The target is the DUF6894 domain-containing protein from Methylobacterium.

Target sequence: MIRKGADVPRYFFNVFDGRSSPDDVGSVLGGPDDARREGIRLAGAIIDEHAPVIALGSSWHLEVRDEGGALVTRLDLIVDAPAKAA

Starting minibinder sequence: MSEEQKRELDRLALIALREGMSKAGMRELLYDFIEENGGSEELFQKATTLFWLYYRRFKVAAQ

Computed backbone of the complex, before any changes:
């Protein structure tokens, strides 16, 4: 819980929503758990903002990667249409 | 989005953080930007994604 100083890795939060939104700057965080939580926070903000206009069948994803390119987490938003209504 | 539009969004995200804006205030700022720049659904999606990316980046850096 206590944030420790220096020598922590940088994490990149790349959003894929039909257009490139790469995070070329990144954020210094305390480790992969902090990076995953930050990715969730970012995804939540985007979902909340998109709610009025997201169409059924829409999808996007967010990748959290470290400086070495290793995937820390991937979050997918999928808004499925009900298939059985037909 | 033009590079100029992205720089303006970046500035708006920093202002939102530094002013301690409420969620509603930040939405108003963001939606005003979207309207001023054409108000298309495509712009709405891109601008909202970038605004929150920039805002979260600043917020983490401020910790």
């Amino acid at each position: 819980m206590i944030r420790k100083g220096a020598d922590v890795p940088r994490y990149f939060f790349n959003v894929f929503d039909g257009r490139s939104s790469p995070d070329d700057v990144g954020s210094v965080l305390g480790g992969p758990d902090d990076a995953r939580r930050e990715g969730i926070r970012l995804a939540g903000a985007i979902i909340d903002e998109h709610a009025p206009v997201i169409a059924l069948g829409s999808s996007w994803h967010l990748e959290v990667r470290d400086e070495g390119g290793a995937l820390v987490t991937r979050l997918d938003l999928i808004v499925d249409a009900p298939a059985k209504a037909a | 989005m033009s590079e100029e539009q992205k720089r303006e969004l970046d500035r708006l995200a920093l202002i939102a953080l530094r002013e301690g804006m409420s969620k509603a205030g930040m939405r108003e700022l963001l939606y005003d930007f979207i309207e001023e720049n054409g108000g298309s659904e495509e712009l709405f999606q891109k601008a909202t994604t970038l605004f929150w990316l920039y805002y979260r980046r600043f917020k983490v850096a401020a910790q």

All structures and binding effects described here are computed predictions, not measurements.

What does Thr48→Ser, in the binder's third helix, do to binding?

Result: Predicted binding is essentially unchanged. Serine, like threonine, rests against target Glu49 and hydrogen-bonds to target His50, so threonine's extra methyl group appears dispensable. The starting design remains the parent sequence, on which the next mutant is built.

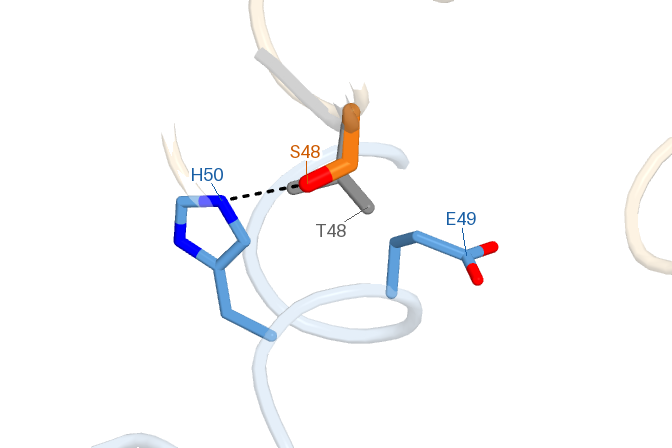
Thr48→Ser beside target Glu49 and His50, with the old side chain gray, the new one orange and target residues blue. Throughout, dashed lines are the polar contacts of just the one model drawn; only those that persist from model to model count as bonds in the text.

How does Glu41→Met, earlier in the same helix, compare?

Result: The predicted effect is neutral. Glutamate only grazes target Val53, whereas methionine settles against it, but this hydrophobic contact brings no evident gain. The mutation is not kept.

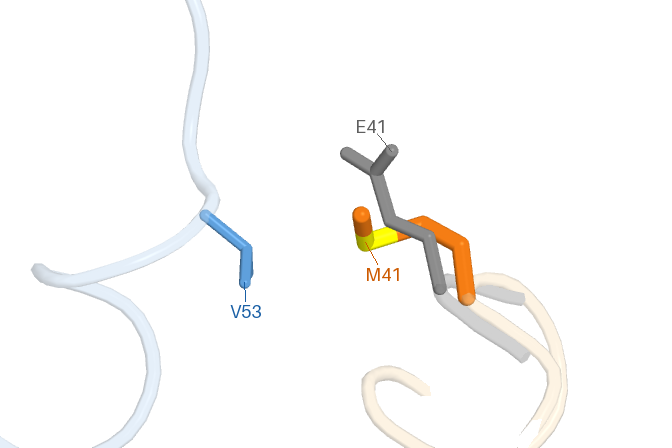
Glu41→Met next to target Val53.

What happens with Arg27→Asn + Tyr31→Trp in the second helix?

Result: This mutant is predicted to bind more weakly and is dropped. In the parent sequence, Arg27 forms salt bridges with target Asp48 and Glu49, and Tyr31 hydrogen-bonds to that same glutamate. The mutant cannot be placed reliably on the target. Losing the charge, the hydroxyl or both may be responsible.

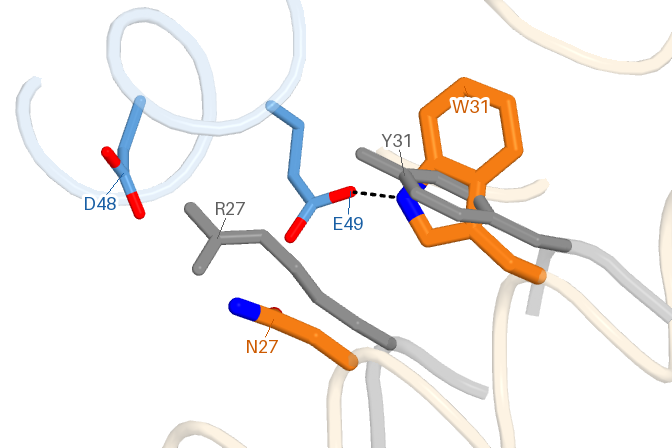
Arg27→Asn + Tyr31→Trp near target Asp48 and Glu49.

Does Glu42→Asp, in the third helix, make a difference?

Result: Predicted binding stays about the same. The shorter aspartate preserves the salt bridge to target Arg19 but no longer packs against it, suggesting that this packing matters little. The parent sequence keeps Glu42.

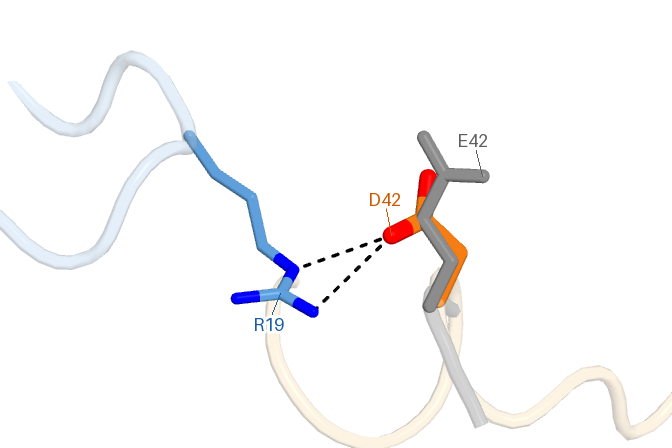
Glu42→Asp beside target Arg19.

What is the effect of Arg56→Tyr, near the end of that helix?

Result: The predicted effect is negative, so Arg56 stays. Tyrosine still lies against target Arg41 and Leu42 and avoids placing a positive charge near the former, but it gives up the salt bridge to target Glu38. That pairing probably outweighs the repulsion. Binder Leu30 and Lys46 also lose contacts, with target Glu49 and Ser20 respectively.

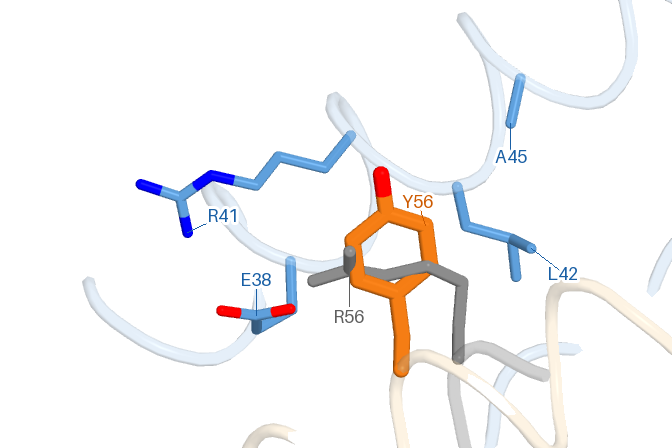
Arg56→Tyr among target Glu38, Arg41, Leu42 and Ala45.

How does the binder respond to Leu53→Lys, a helical turn away?

Result: It is predicted to bind more tightly, and this mutant becomes the parent sequence. Leucine sits against the charged target Asp23. Lysine instead hydrogen-bonds to the backbone of target Ser21 and lies along target Leu42, so a hydrocarbon stem with a polar tip seems to suit this spot. Elsewhere, binder Thr49 gains contact with target Ile46, while Leu30 and Lys46 lose the same contacts as in the previous mutant.

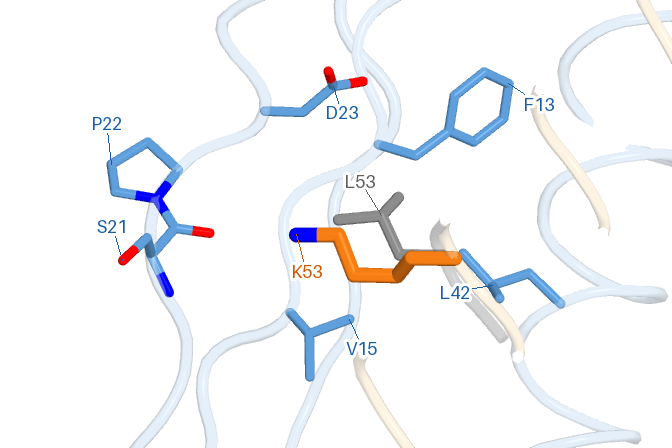
Leu53→Lys with target Ser21, Asp23, Leu42 and their neighbors.

What follows from Lys23→Gln + Arg57→His, in the second and third helices?

Result: Predicted binding is greatly reduced, and neither mutation is kept. Binder Lys23 and Arg57 form salt bridges with target Asp48 and Asp23, respectively. Their largely uncharged replacements probably cannot sustain these pairings, although the mutant's position is too uncertain to show this.

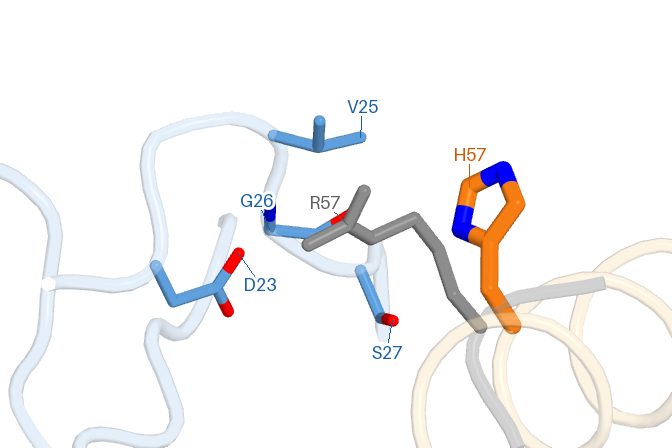
Arg57→His near target Asp23, Val25, Gly26 and Ser27.

How does Leu30→Met + Tyr31→Phe fare in the second helix?

Result: The predicted effect is strongly negative, and the parent sequence stands. Binder Leu30 only brushes target Glu49, while Tyr31 leans on it and donates a hydrogen bond. No dependable arrangement emerges for the mutant. Phenylalanine's lack of a hydroxyl is a plausible cause, but methionine may contribute.

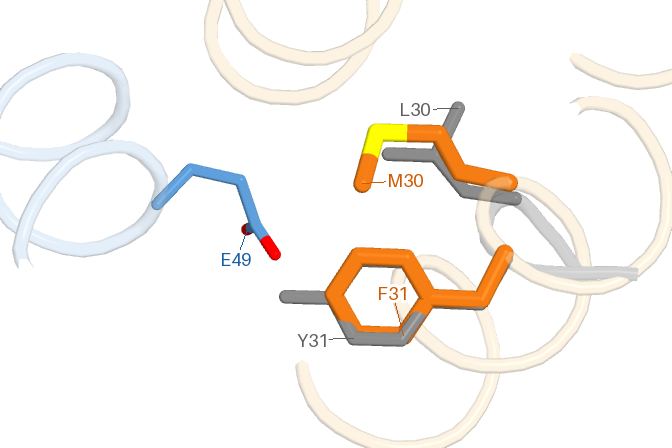
Leu30→Met + Tyr31→Phe laid onto the parent's pose beside target Glu49.

What does Gln45→Leu do in the third helix?

Result: Predicted binding is improved, and Leu45 joins the parent sequence. Glutamine hydrogen-bonds to target Arg19, touches it and target Val53, and has a backbone hydrogen bond with target His50. Leucine instead nestles against the target's Arg19 and His50. The arginine stem and histidine ring may favor a nonpolar neighbor.

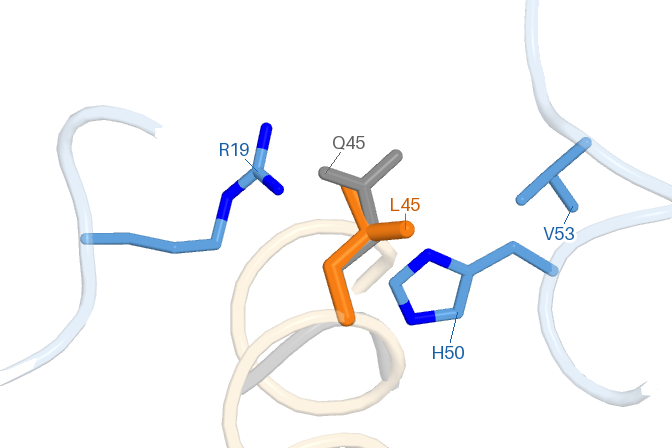
Gln45→Leu among target Arg19, His50 and Val53.

What about Trp52→Lys + Val60→Arg, further along the helix?

Result: The mutant is predicted to bind much more weakly and is set aside. Binder Trp52 covers target Ala45 and Glu49, hydrogen-bonding to the latter, and Val60 meets target Leu29 and Glu38. Flexible, charged side chains may replace this packing poorly, though the mutant's own contacts are unresolved.

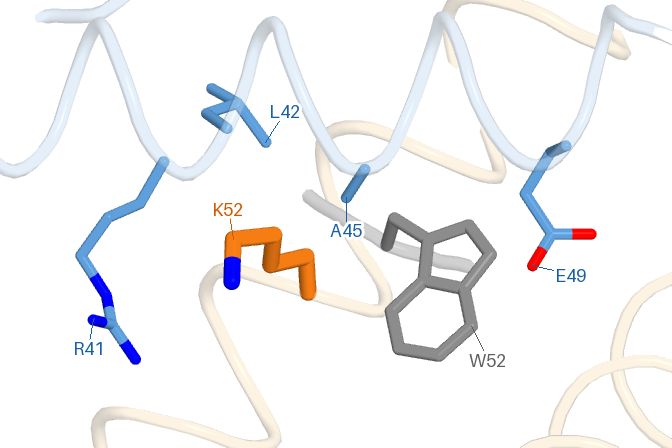
Trp52→Lys near target Arg41, Leu42, Ala45 and Glu49.

How does Lys23→Arg + Leu45→Asp affect the interaction?

Result: Predicted binding is sharply reduced, so both mutations are discarded. Arginine could in principle keep the salt bridge to target Asp48, whereas aspartate puts a charge where leucine packs against target Arg19 and His50. Aspartate is thus the likelier culprit chemically, but neither mutation is tested alone and the modelled complex is uncertain.

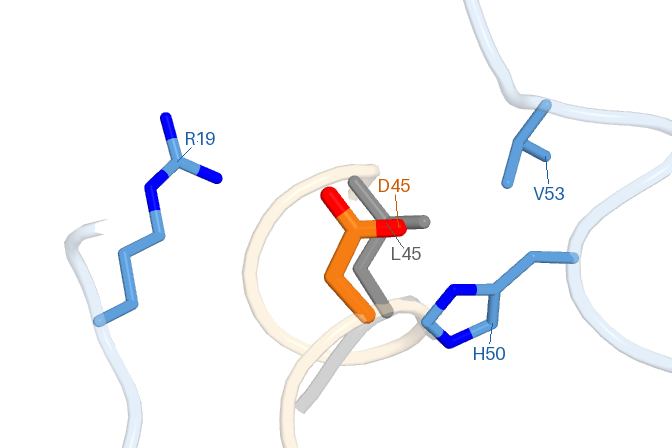
Leu45→Asp beside target Arg19, His50 and Val53.

What comes of Thr48→Ser + Trp52→Tyr?

Result: The predicted effect is positive, and both mutations are carried forward. Serine retains threonine's contacts, and tyrosine reproduces tryptophan's packing against target Ala45 and Glu49 and its hydrogen bond to the latter. Binder Leu30 regains packing against that glutamate as Tyr31 loses it. Since Thr48→Ser alone is neutral in the starting design, tyrosine is the likelier source of the gain, though the contacts do not show why.

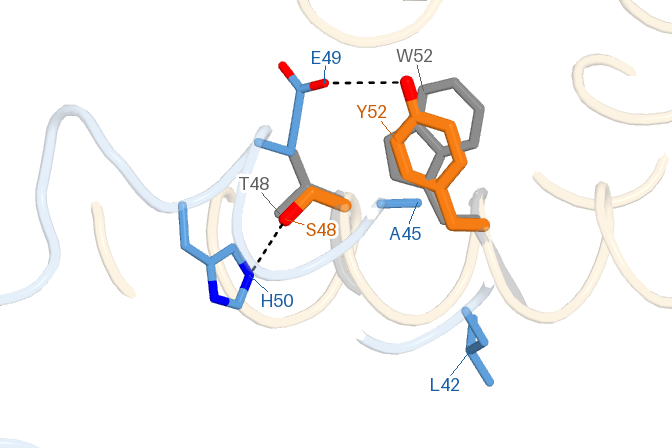
Thr48→Ser + Trp52→Tyr with target Leu42, Ala45, Glu49 and His50.

Does Arg27→Trp + Glu41→Ala alter binding?

Result: Much weaker binding is predicted, and the pair is rejected. Tryptophan cannot form arginine's salt bridges to target Asp48 and Glu49, and alanine has less reach toward target Val53, which binder Glu41 now touches. The mutant has no reliable placement, so these explanations are inferences.

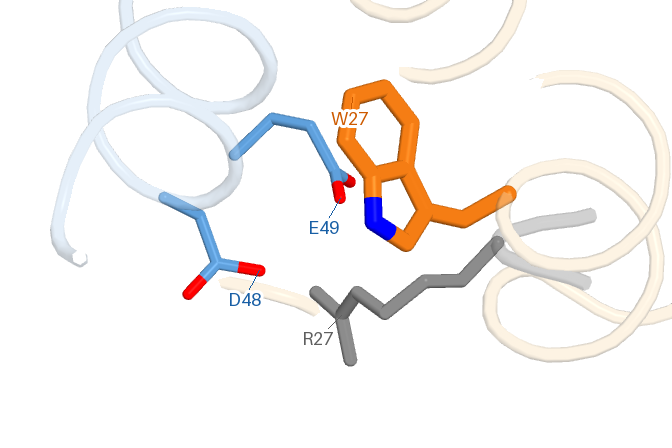
Arg27→Trp laid onto the parent's pose near target Asp48 and Glu49.

What does the charge reversal Arg18→Glu do in the first helix?

Result: Predicted binding is effectively unchanged. Neither side chain makes lasting contact with the target, which probably explains the indifference. The parent sequence retains Arg18.

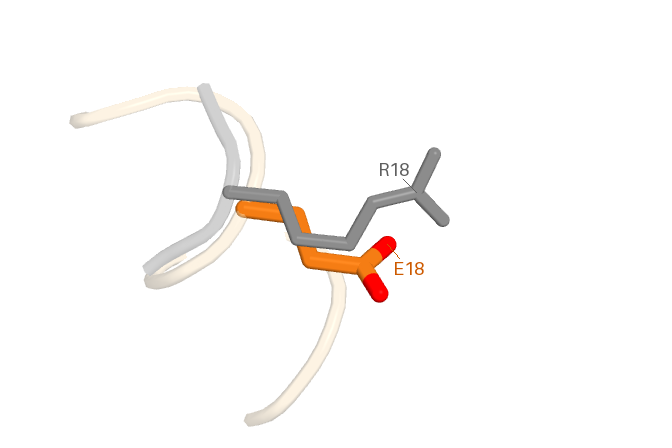
Arg18→Glu, with no target residue close enough to draw.

How does Leu17→Val + Lys46→Glu, in the first and third helices, turn out?

Result: This mutant is predicted to bind more tightly and becomes the parent sequence. Binder position 17 has no persistent target contact before or after, and position 46 rests against target Arg19 in both. A negative charge beside arginine may help, but no salt bridge appears there, and the mutations' contributions cannot be separated.

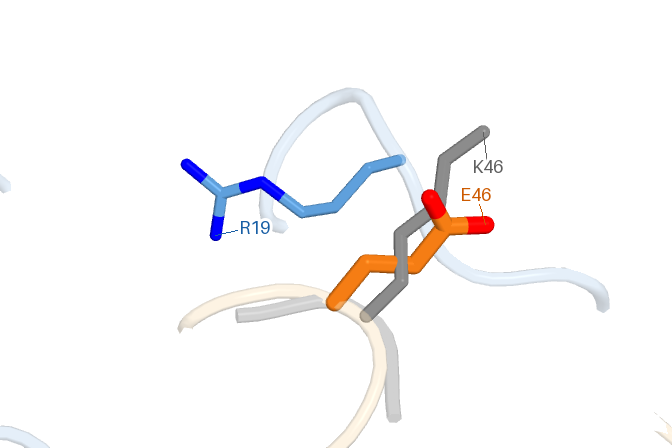
Lys46→Glu beside target Arg19.

What is the outcome of Leu45→Ala + Lys53→Ser?

Result: The predicted effect is strongly negative, so neither is adopted. Alanine keeps a backbone hydrogen bond with target His50 but loses leucine's packing against target Arg19, His50 and Val53. Serine loses the bond to target Ser21 and scarcely reaches target Leu42. Binder Arg56 also trades target Glu38 for target Phe13 and Ser27. Both replacements may simply be too short.

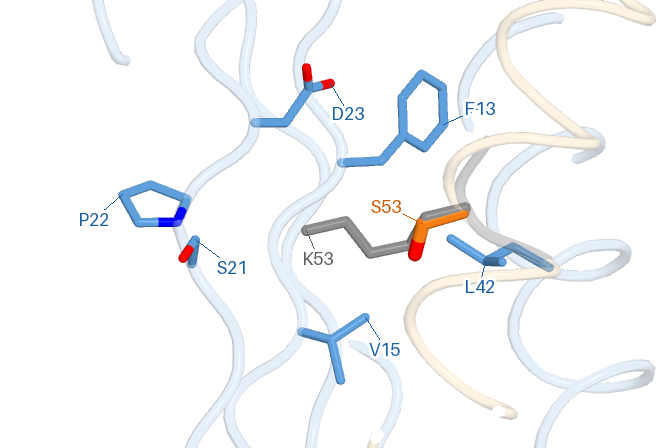
Lys53→Ser with target Ser21, Asp23, Leu42 and their neighbors.

How does Arg57→Val compare with the parent sequence?

Result: Predicted binding is greatly reduced, and Arg57 stays. Arginine pairs with target Asp23 and lies against target Val25, whereas valine merely skims target Ser27. Binder Arg56 also stops packing against target Glu38. Together with the earlier histidine mutant, this suggests that position 57 needs length and positive charge.

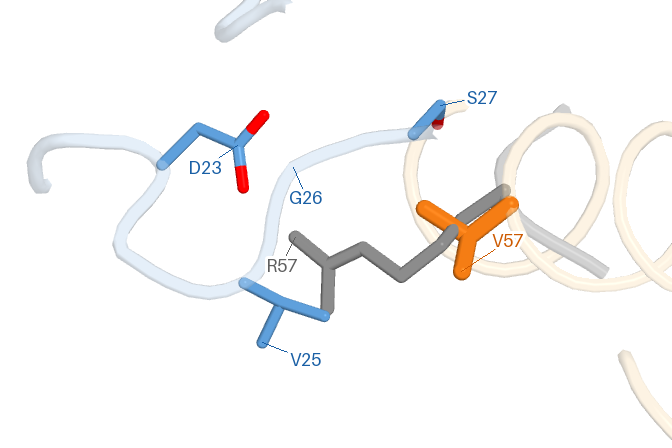
Arg57→Val near target Asp23, Val25, Gly26 and Ser27.

What happens with Lys23→Thr?

Result: The mutant is predicted to bind far more weakly and is not kept. Short, neutral threonine loses the salt bridge to target Asp48 and finds no stable partner, while binder Arg56 again loses packing against target Glu38. Lysine's salt bridge therefore appears to be an important anchor.

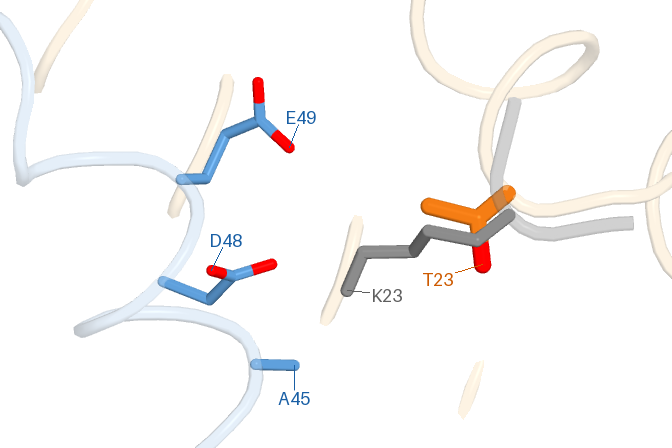
Lys23→Thr near target Ala45, Asp48 and Glu49.

The best design carries Leu17→Val + Gln45→Leu + Lys46→Glu + Thr48→Ser + Trp52→Tyr + Leu53→Lys and is predicted to bind far more tightly than the starting minibinder.

Final sequence: MSEEQKRELDRLALIAVREGMSKAGMRELLYDFIEENGGSEELFLEASTLFYKYYRRFKVAAQ

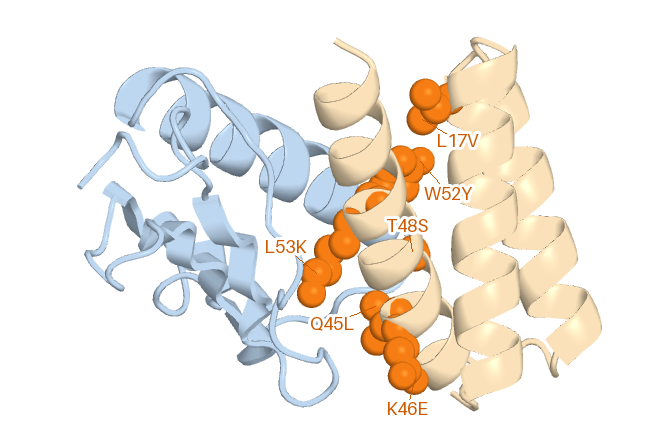
The final complex, with the target pale blue, the binder pale orange and side chains that differ from the start as orange spheres.

The predictions favor long, positive binder side chains facing the target's acidic residues: Lys23 for target Asp48, Arg27 for target Asp48 and Glu49, Arg56 for target Glu38, and Arg57 for target Asp23. They also favor aromatic hydrogen-bond donors, binder Tyr31 and Tyr52, around target Glu49, and accept serine or threonine at binder position 48 beside target His50.

Among these polar contacts, the preferred binder packs Leu45 against target Arg19, His50 and Val53, and keeps Val60 against target Leu29. Its Lys53 spans target Leu42 and the Ser21 backbone, and acidic residues at positions 42 and 46 appear to suit target Arg19.

The predictions argue against neutralizing the positive anchors or shortening binder positions 45 and 53 together. More tentatively, since the evidence comes from paired mutations, they discourage removing the hydroxyl of binder Tyr31 or placing a charge at positions 45, 52 or 60.